# A minibinder for a Sinorhizobium NUDIX hydrolase domain

Our starting design was a 94-residue minibinder that laid its strands and first helix against a NUDIX hydrolase domain-containing protein from Sinorhizobium.

Here is the binder: RIKHFQFRFGNYLIDVVVDDDGDDVRFYFIPTANADDDELRRRRRRSRRMRFATEDELRRRSRISIEITDDDDDTVTVTARDRDGELTVRLDLN

And here is the target: MSPDAQKVLIYATWRGSLLVFDEPDFPEIELQVPGGTIEPGESPEGAARREFFEETGLTLPDTATQFATRDFRYGKGDREICHRRHYFHVALEGEQRQT

Co-folded model of the target and the binder:
């Protein structure tokens, strides 16, 4: 019932493209979106704003909305880990420049 | 209005994004592995790059083909397929 951790993931879109991180030195590693662990006492919305800024340097627009909460289970060693994921979407406006 | 529908296929979470009246349907392929490993994320944060990936790139990297196989006024039917199988999902736009 209780997850081992709670996470936020932010799907930030711009003109149909998704803001992601890749690993140039390891191209086989899959793309990721901004996100991270919700800290004690922090709301999912607060964590989304904090993590988005920490990882992208951008301020999460007030138009961002949570659209899903899902439990995700995976194996780590001989244990099963459960993370509760809170999914946010925001449409970024204007021109965007990649680094 | 923008609506999101999610389903899992293979090692991906497929996010189906539909605008008002279903005029624009987009698919985002989010890997489910390694996203929740805090130690790995911290290490990668120093070596990774931020950019925008197109719907076509996301689809290619997943090696999953997705197509709309039926659409009614109130539903969209999506079929996802990879080398191991297929899944058909009916999405209620109401």
């Amino acid at each position: 019932m209780s997850p081992d951790a709670q996470k936020v993931l932010i799907y930030a879109t711009w003109r149909g493209s998704l803001l992601v991180f890749d690993e140039p030195d390891f191209p086989e590693i899959e793309l990721q979106v901004p996100g991270g662990t919700i800290e004690p006492g922090e709301s999912p919305e607060g964590a989304a704003r904090r993590e988005f800024f920490e990882e992208t340097g951008l301020t999460l627009p007030d138009t961002a909305t949570q659209f899903a909460t899902r439990d995700f289970r995976y194996g780590k060693g001989d244990r099963e880990i459960c993370h509760r994921r809170h999914y946010f979407h925001v449409a970024l406006e204007g021109e965007q420049r990649q680094t | 209005r923008i609506k999101h529908f999610q389903f899992r296929f293979g090692n991906y979470l497929i996010d189906v994004v539909v605008d008002d009246d279903g005029d624009d349907v987009r698919f985002y392929f989010i890997p489910t592995a390694n996203a929740d490993d805090d130690e790995l994320r911290r290490r990668r944060r120093r070596s990774r790059r931020m950019r925008f990936a197109t719907e076509d790139e996301l689809r290619r990297r997943s090696r999953i083909s997705i197509e709309i196989t039926d659409d009614d006024d109130d539903t969209v039917t999506v079929t996802a397929r990879d080398r191991d199988g297929e899944l058909t999902v009916r999405l209620d736009l109401n």

The binder's fourth strand paired, backbone to backbone, with target L18, V20 and D22. Its other strands covered a largely aromatic surface including target Y11, F67, F72 and Y87, while its first helix offered arginines to target E23 and E55.

Every structure and every effect on binding here was computed, not measured. Each variant was compared with the parent sequence, the best design up to that point.

## The first helix

Let's begin with S to H at position 47, which left the binder an essentially unchanged partner in the prediction. The serine had hydrogen-bonded to target E23, whereas the histidine only grazed D22, E23 and P24. That bond was apparently dispensable.

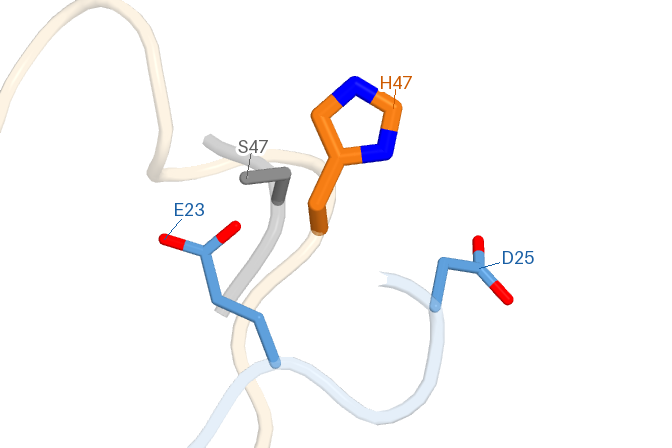
S to H at position 47 near target E23 and D25, with the old side chain gray, the new one orange and target residues blue. Only one of the repeated predictions is pictured each time, with dashes for its possible hydrogen bonds; the text follows the consensus of the predictions, so the two can differ.

With R to K at position 44, the binder was predicted to bind about equally well. The arginine had touched target I29 and formed a salt bridge with E23; the lysine paired with E55 instead, perhaps an even exchange.

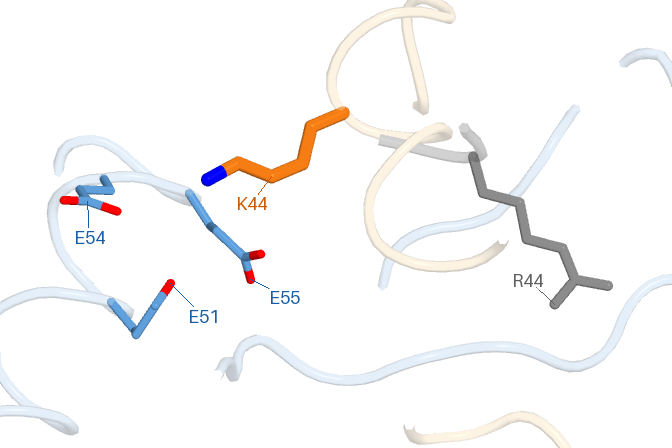
R to K at position 44 near target E51, E54 and E55, with the old binder laid onto the new pose.

Changing R to M at position 45 left expected binding largely untouched. A salt bridge to target E55 became simple packing, suggesting that this charge was not essential.

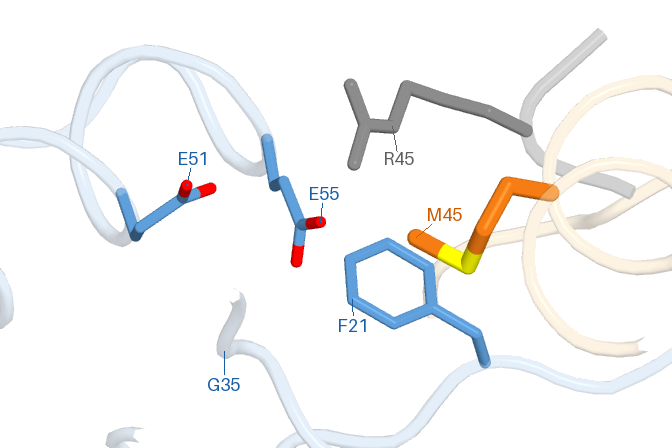
R to M at position 45, with target F21, G35, E51 and E55.

## The first strand

After R to E at position 8, modelled binding moved sharply upward. The arginine had rested against target F72. The glutamate formed salt bridges with target R70 and R85 and a hydrogen bond to Y87, so the likely explanation was that a negative charge suited this basic patch better than a positive one.

Nearby, binder Q6 traded its contact with target F67 for a backbone hydrogen bond to R70, and binder H4 let go of target F67 and H89. This variant became the parent sequence.

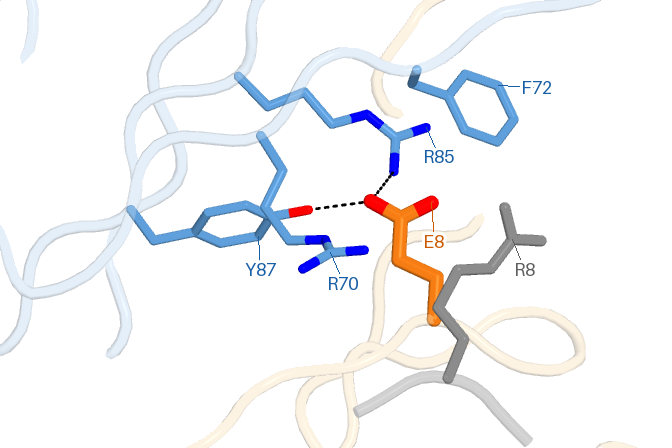
R to E at position 8, with target R70, F72, R85 and Y87.

## Around target L18 and L31

L to F at position 58, in the second helix, made the binder a far looser predicted partner. The leucine had touched target L18; the ring reached V20 and L31 as well, while binder R61 lost its hydrogen bond to the backbone of target P27. The extra bulk may have disturbed how the helix sat, despite the added contacts. The leucine stayed.

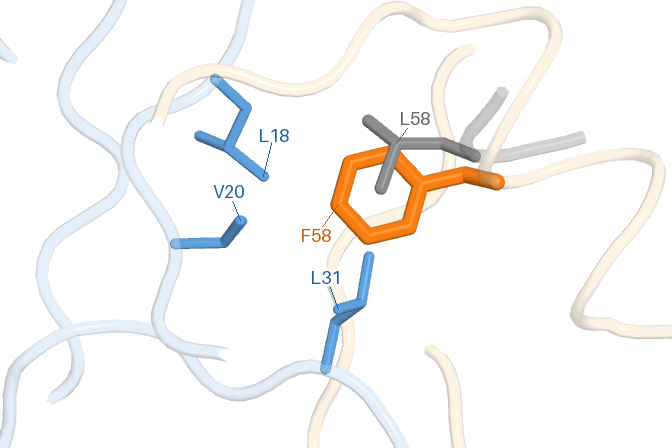
L to F at position 58, with target L18, V20 and L31.

With P to L at position 31, in the third strand, the binder was predicted to bind better. The proline had lain against target L18, L31 and V33. The leucine met target E30 and made a backbone hydrogen bond to Q32. Proline lacks an amide hydrogen and restricts the backbone, so replacing it may have helped the strand settle.

The whole pose also shifted. Binder I2 gained target F67 and H89, and binder H4 regained F67, while binder E8 lost its salt bridges and Q6 its backbone bond. The benefit therefore need not have been local. This mutation joined E8 in the parent sequence.

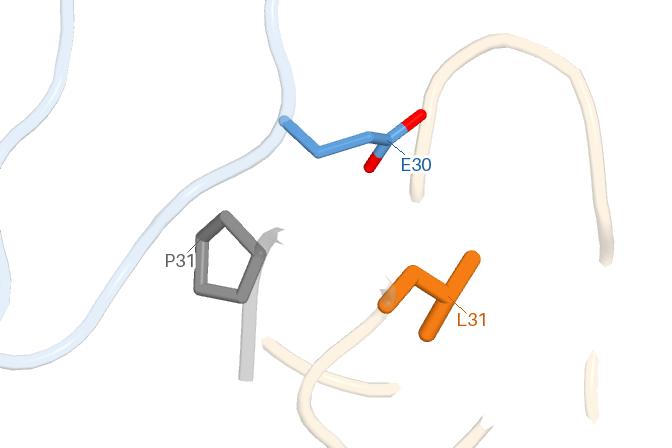
P to L at position 31 near target E30, with the old binder laid onto the new pose.

## The rim of the interface

Changing I to S at position 2 compromised expected binding. The isoleucine, on the first strand, had nestled against target F67 and H89. The serine still touched F67 and hydrogen-bonded to H89, but that probably did not repay the lost nonpolar surface. The isoleucine was retained.

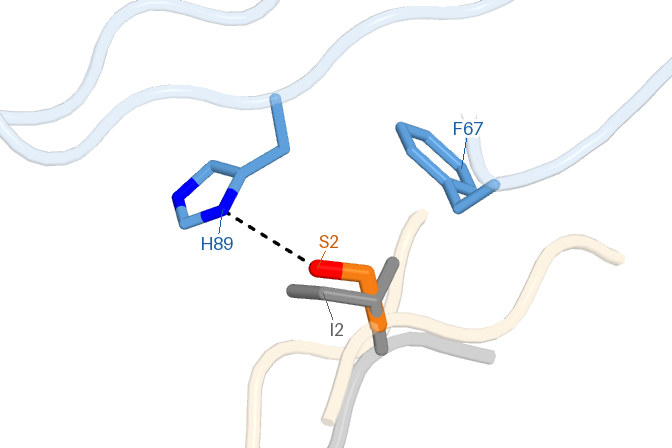
I to S at position 2, with target F67 and H89.

After R to Q at position 63, modelled binding moved neither up nor down. This loop arginine had no steady partner, and the glutamine merely brushed target E28.

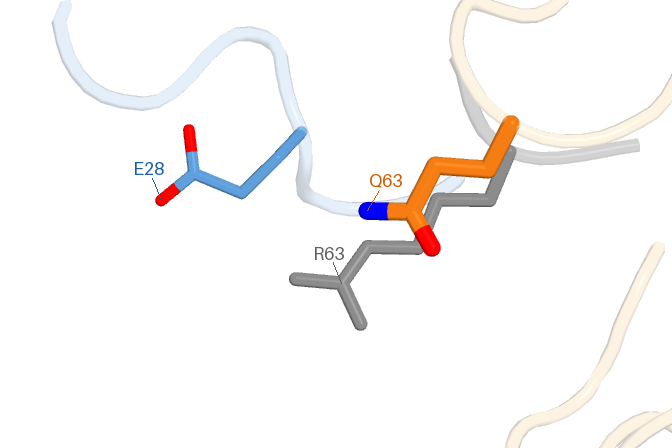
R to Q at position 63, with target E28.

R to Y at position 26 gave the target much the same partner, by prediction. Both side chains leaned from the third strand onto target G16, and the ring found nothing further to hold.

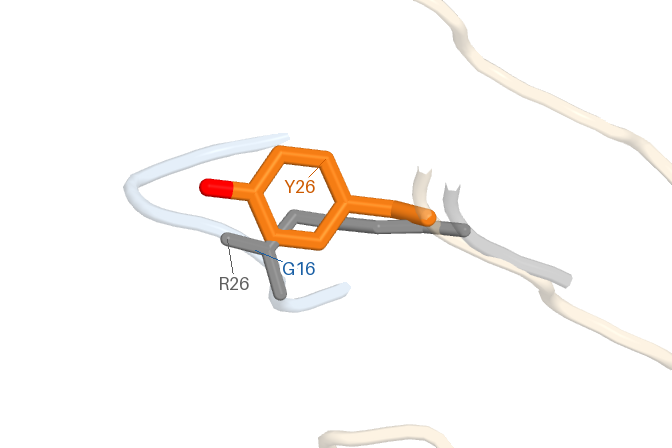
R to Y at position 26, with target G16.

## The fourth strand

With M to Q at position 50, the binder was expected to bind about as well as before. The glutamine, similar in length though more polar, kept the methionine's contacts with target L19, F21 and T56.

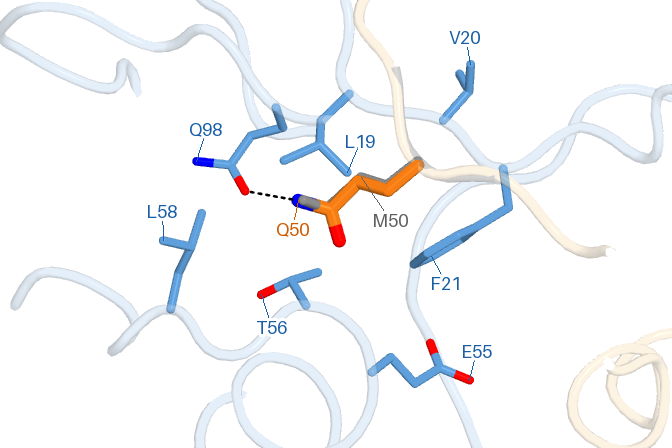
M to Q at position 50, with target residues including L19, F21 and T56.

Changing R to G at position 51 left computed binding essentially intact. The salt bridge to target D22 disappeared, but the backbone hydrogen bond with V20 survived. Here the main chain seemed to matter more, although new salt bridges from binder R45 to target E51 and E54 may have compensated.

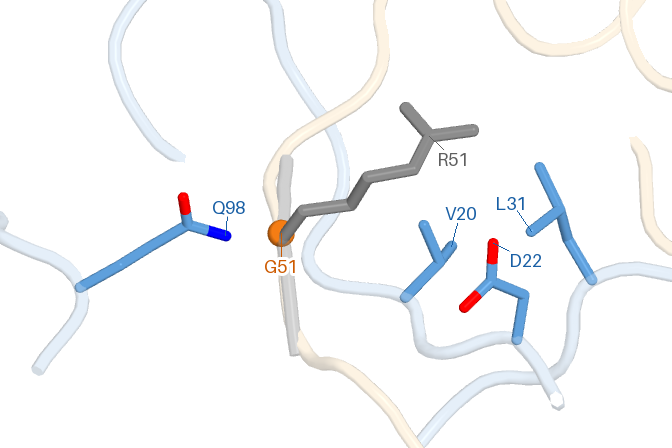
R to G at position 51, with target V20, D22, L31 and Q98.

## The second strand and first helix

After D to L at position 19, modelled binding held level. The aspartate had only skimmed target T13 and H89. The leucine sat more firmly against H89, with no evident benefit.

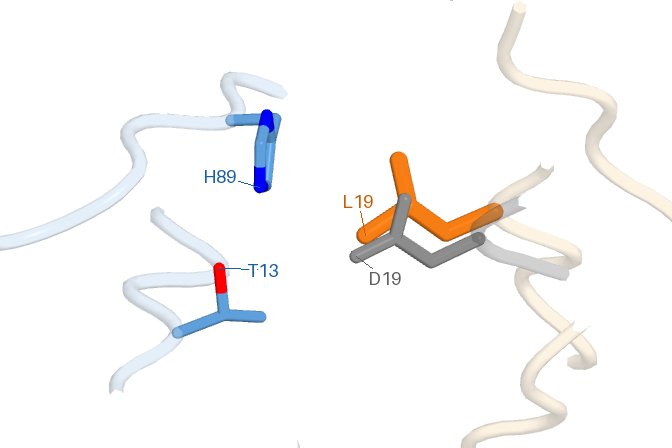
D to L at position 19, with target T13 and H89.

D to E at position 38 made the binder neither a tighter nor a looser predicted partner. The aspartate had paired with target K7 in the starting design, but had no steady contact in this parent sequence. The longer glutamate found none either.

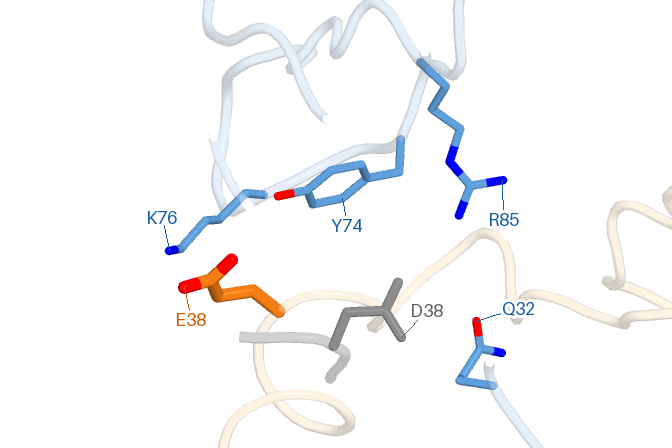
D to E at position 38, with target Q32, Y74, K76 and R85.

## Around target L19

With F to I at position 52, the binder was predicted to bind about equally well. The ring had spread across target W14, S17, L18, L19, L92 and Q96. The isoleucine kept W14, S17 and L19, so a smaller hydrophobic residue apparently sufficed.

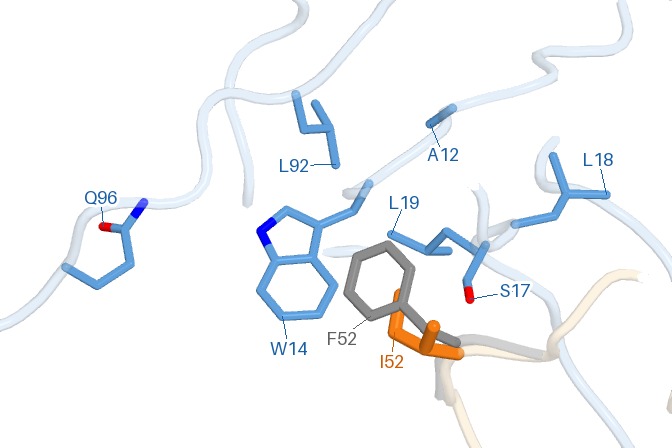
F to I at position 52, with target residues including W14, S17, L19 and L92.

Changing M to S at position 50 hardly affected expected binding. The serine retained target F21 but lost L19 and T56. Together with the glutamine variant, this suggested that neither the length nor the hydrophobicity of methionine was required.

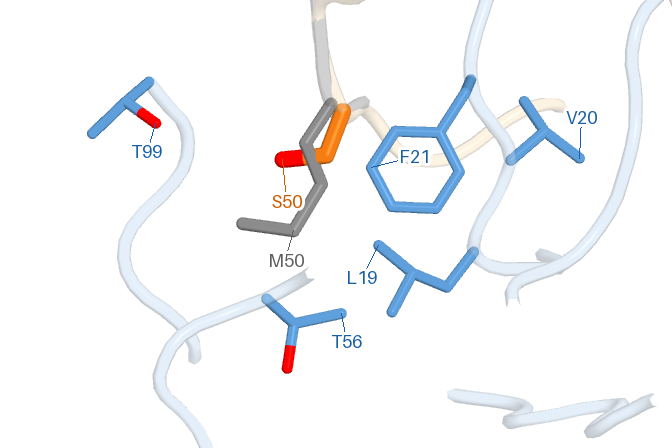
M to S at position 50, with target residues including L19, F21 and T56.

## The face of the sheet

After Q to M at position 6, modelled binding stayed roughly where it was. The methionine kept contact with target R70 but gave up the hydrogen bond to Y87. New contacts elsewhere, including binder L13 against target R85, may have offset that loss.

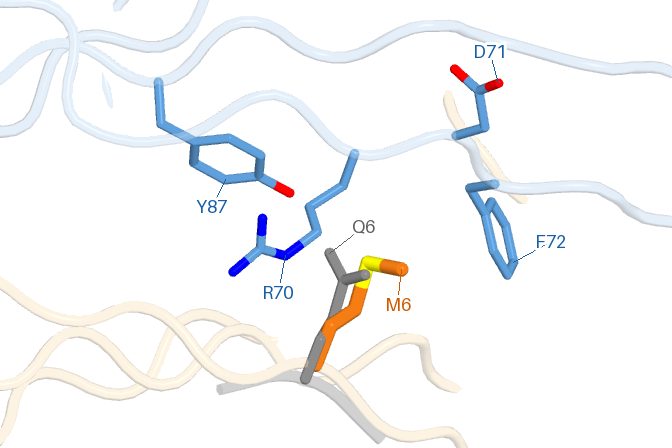
Q to M at position 6, with target R70, D71, F72 and Y87.

T to S at position 32 left the binder a comparable partner in the prediction. The threonine had made only glancing contact with target Q32 and R85. The serine hydrogen-bonded to R85, while binder H4 lost its bond to target R70.

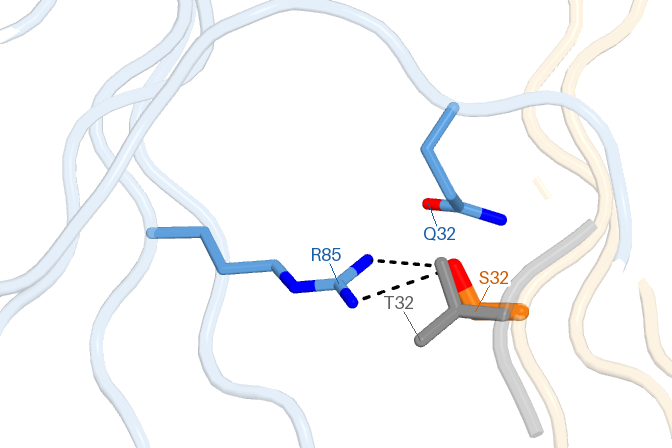
T to S at position 32, with target Q32 and R85.

With T to W at position 32, the binder was again expected to bind about equally well. The large ring lay against target L9, Q32 and R85, and binder H4 replaced Q6 in bonding to target Y87. The position thus accepted both small and large residues without rewarding either.

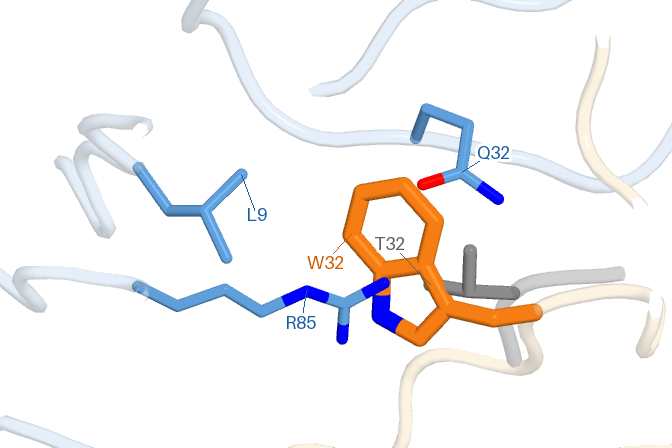
T to W at position 32, with target L9, Q32 and R85.

Changing V to Y at position 17 weakened computed binding. The valine, on the second strand, had fitted against target Y11 and F67. The tyrosine kept both and added packing and a hydrogen bond with H89. Those contacts did not explain the decline, though crowding among the rings was one possibility. The valine stayed.

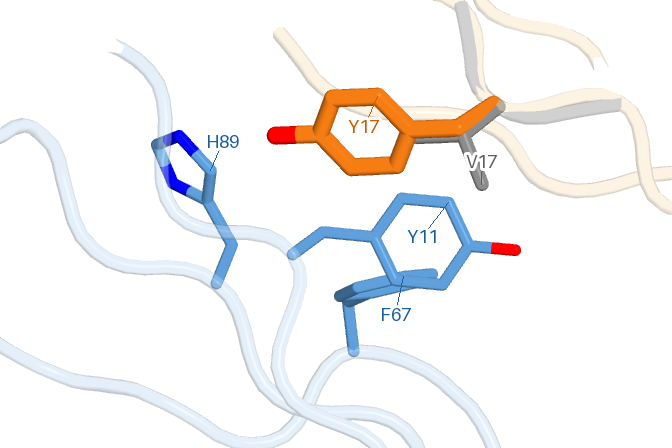
V to Y at position 17, with target Y11, F67 and H89.

## The whole interface

The best design carried R to E at position 8 and P to L at position 31. It was predicted to bind far better than the starting design, with a confidently modelled interface.

Here is its sequence: RIKHFQFEFGNYLIDVVVDDDGDDVRFYFILTANADDDELRRRRRRSRRMRFATEDELRRRSRISIEITDDDDDTVTVTARDRDGELTVRLDLN

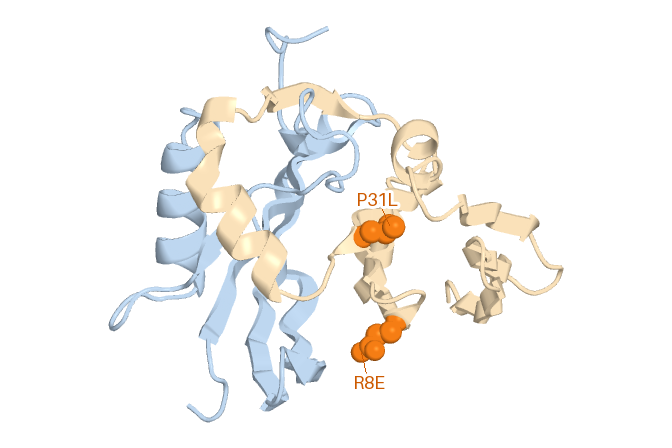
The final complex, with the target pale blue, the binder pale orange and the side chains that differ from the start as orange spheres.

So what did this target want? The predictions favored glutamate over arginine at binder position 8, near target R70 and R85. Its salt bridges did not survive the change of pose, so avoiding a positive charge may have been part of the benefit. At binder position 31, they favored leucine over proline, with a backbone bond to target Q32.

Against the target's aromatic patch of Y11, F67 and H89, they favored modest, branched hydrophobic residues, namely binder I2 and V17. Against target L18, they favored leucine at binder position 58. Binder positions 49 to 53 supplied the strand pairing, and the side chains at 50, 51 and 52 each tolerated trimming.

The choices to avoid, by these predictions, were a small polar residue at binder position 2 and bulky aromatic rings at 17 and 58, even where they added contacts.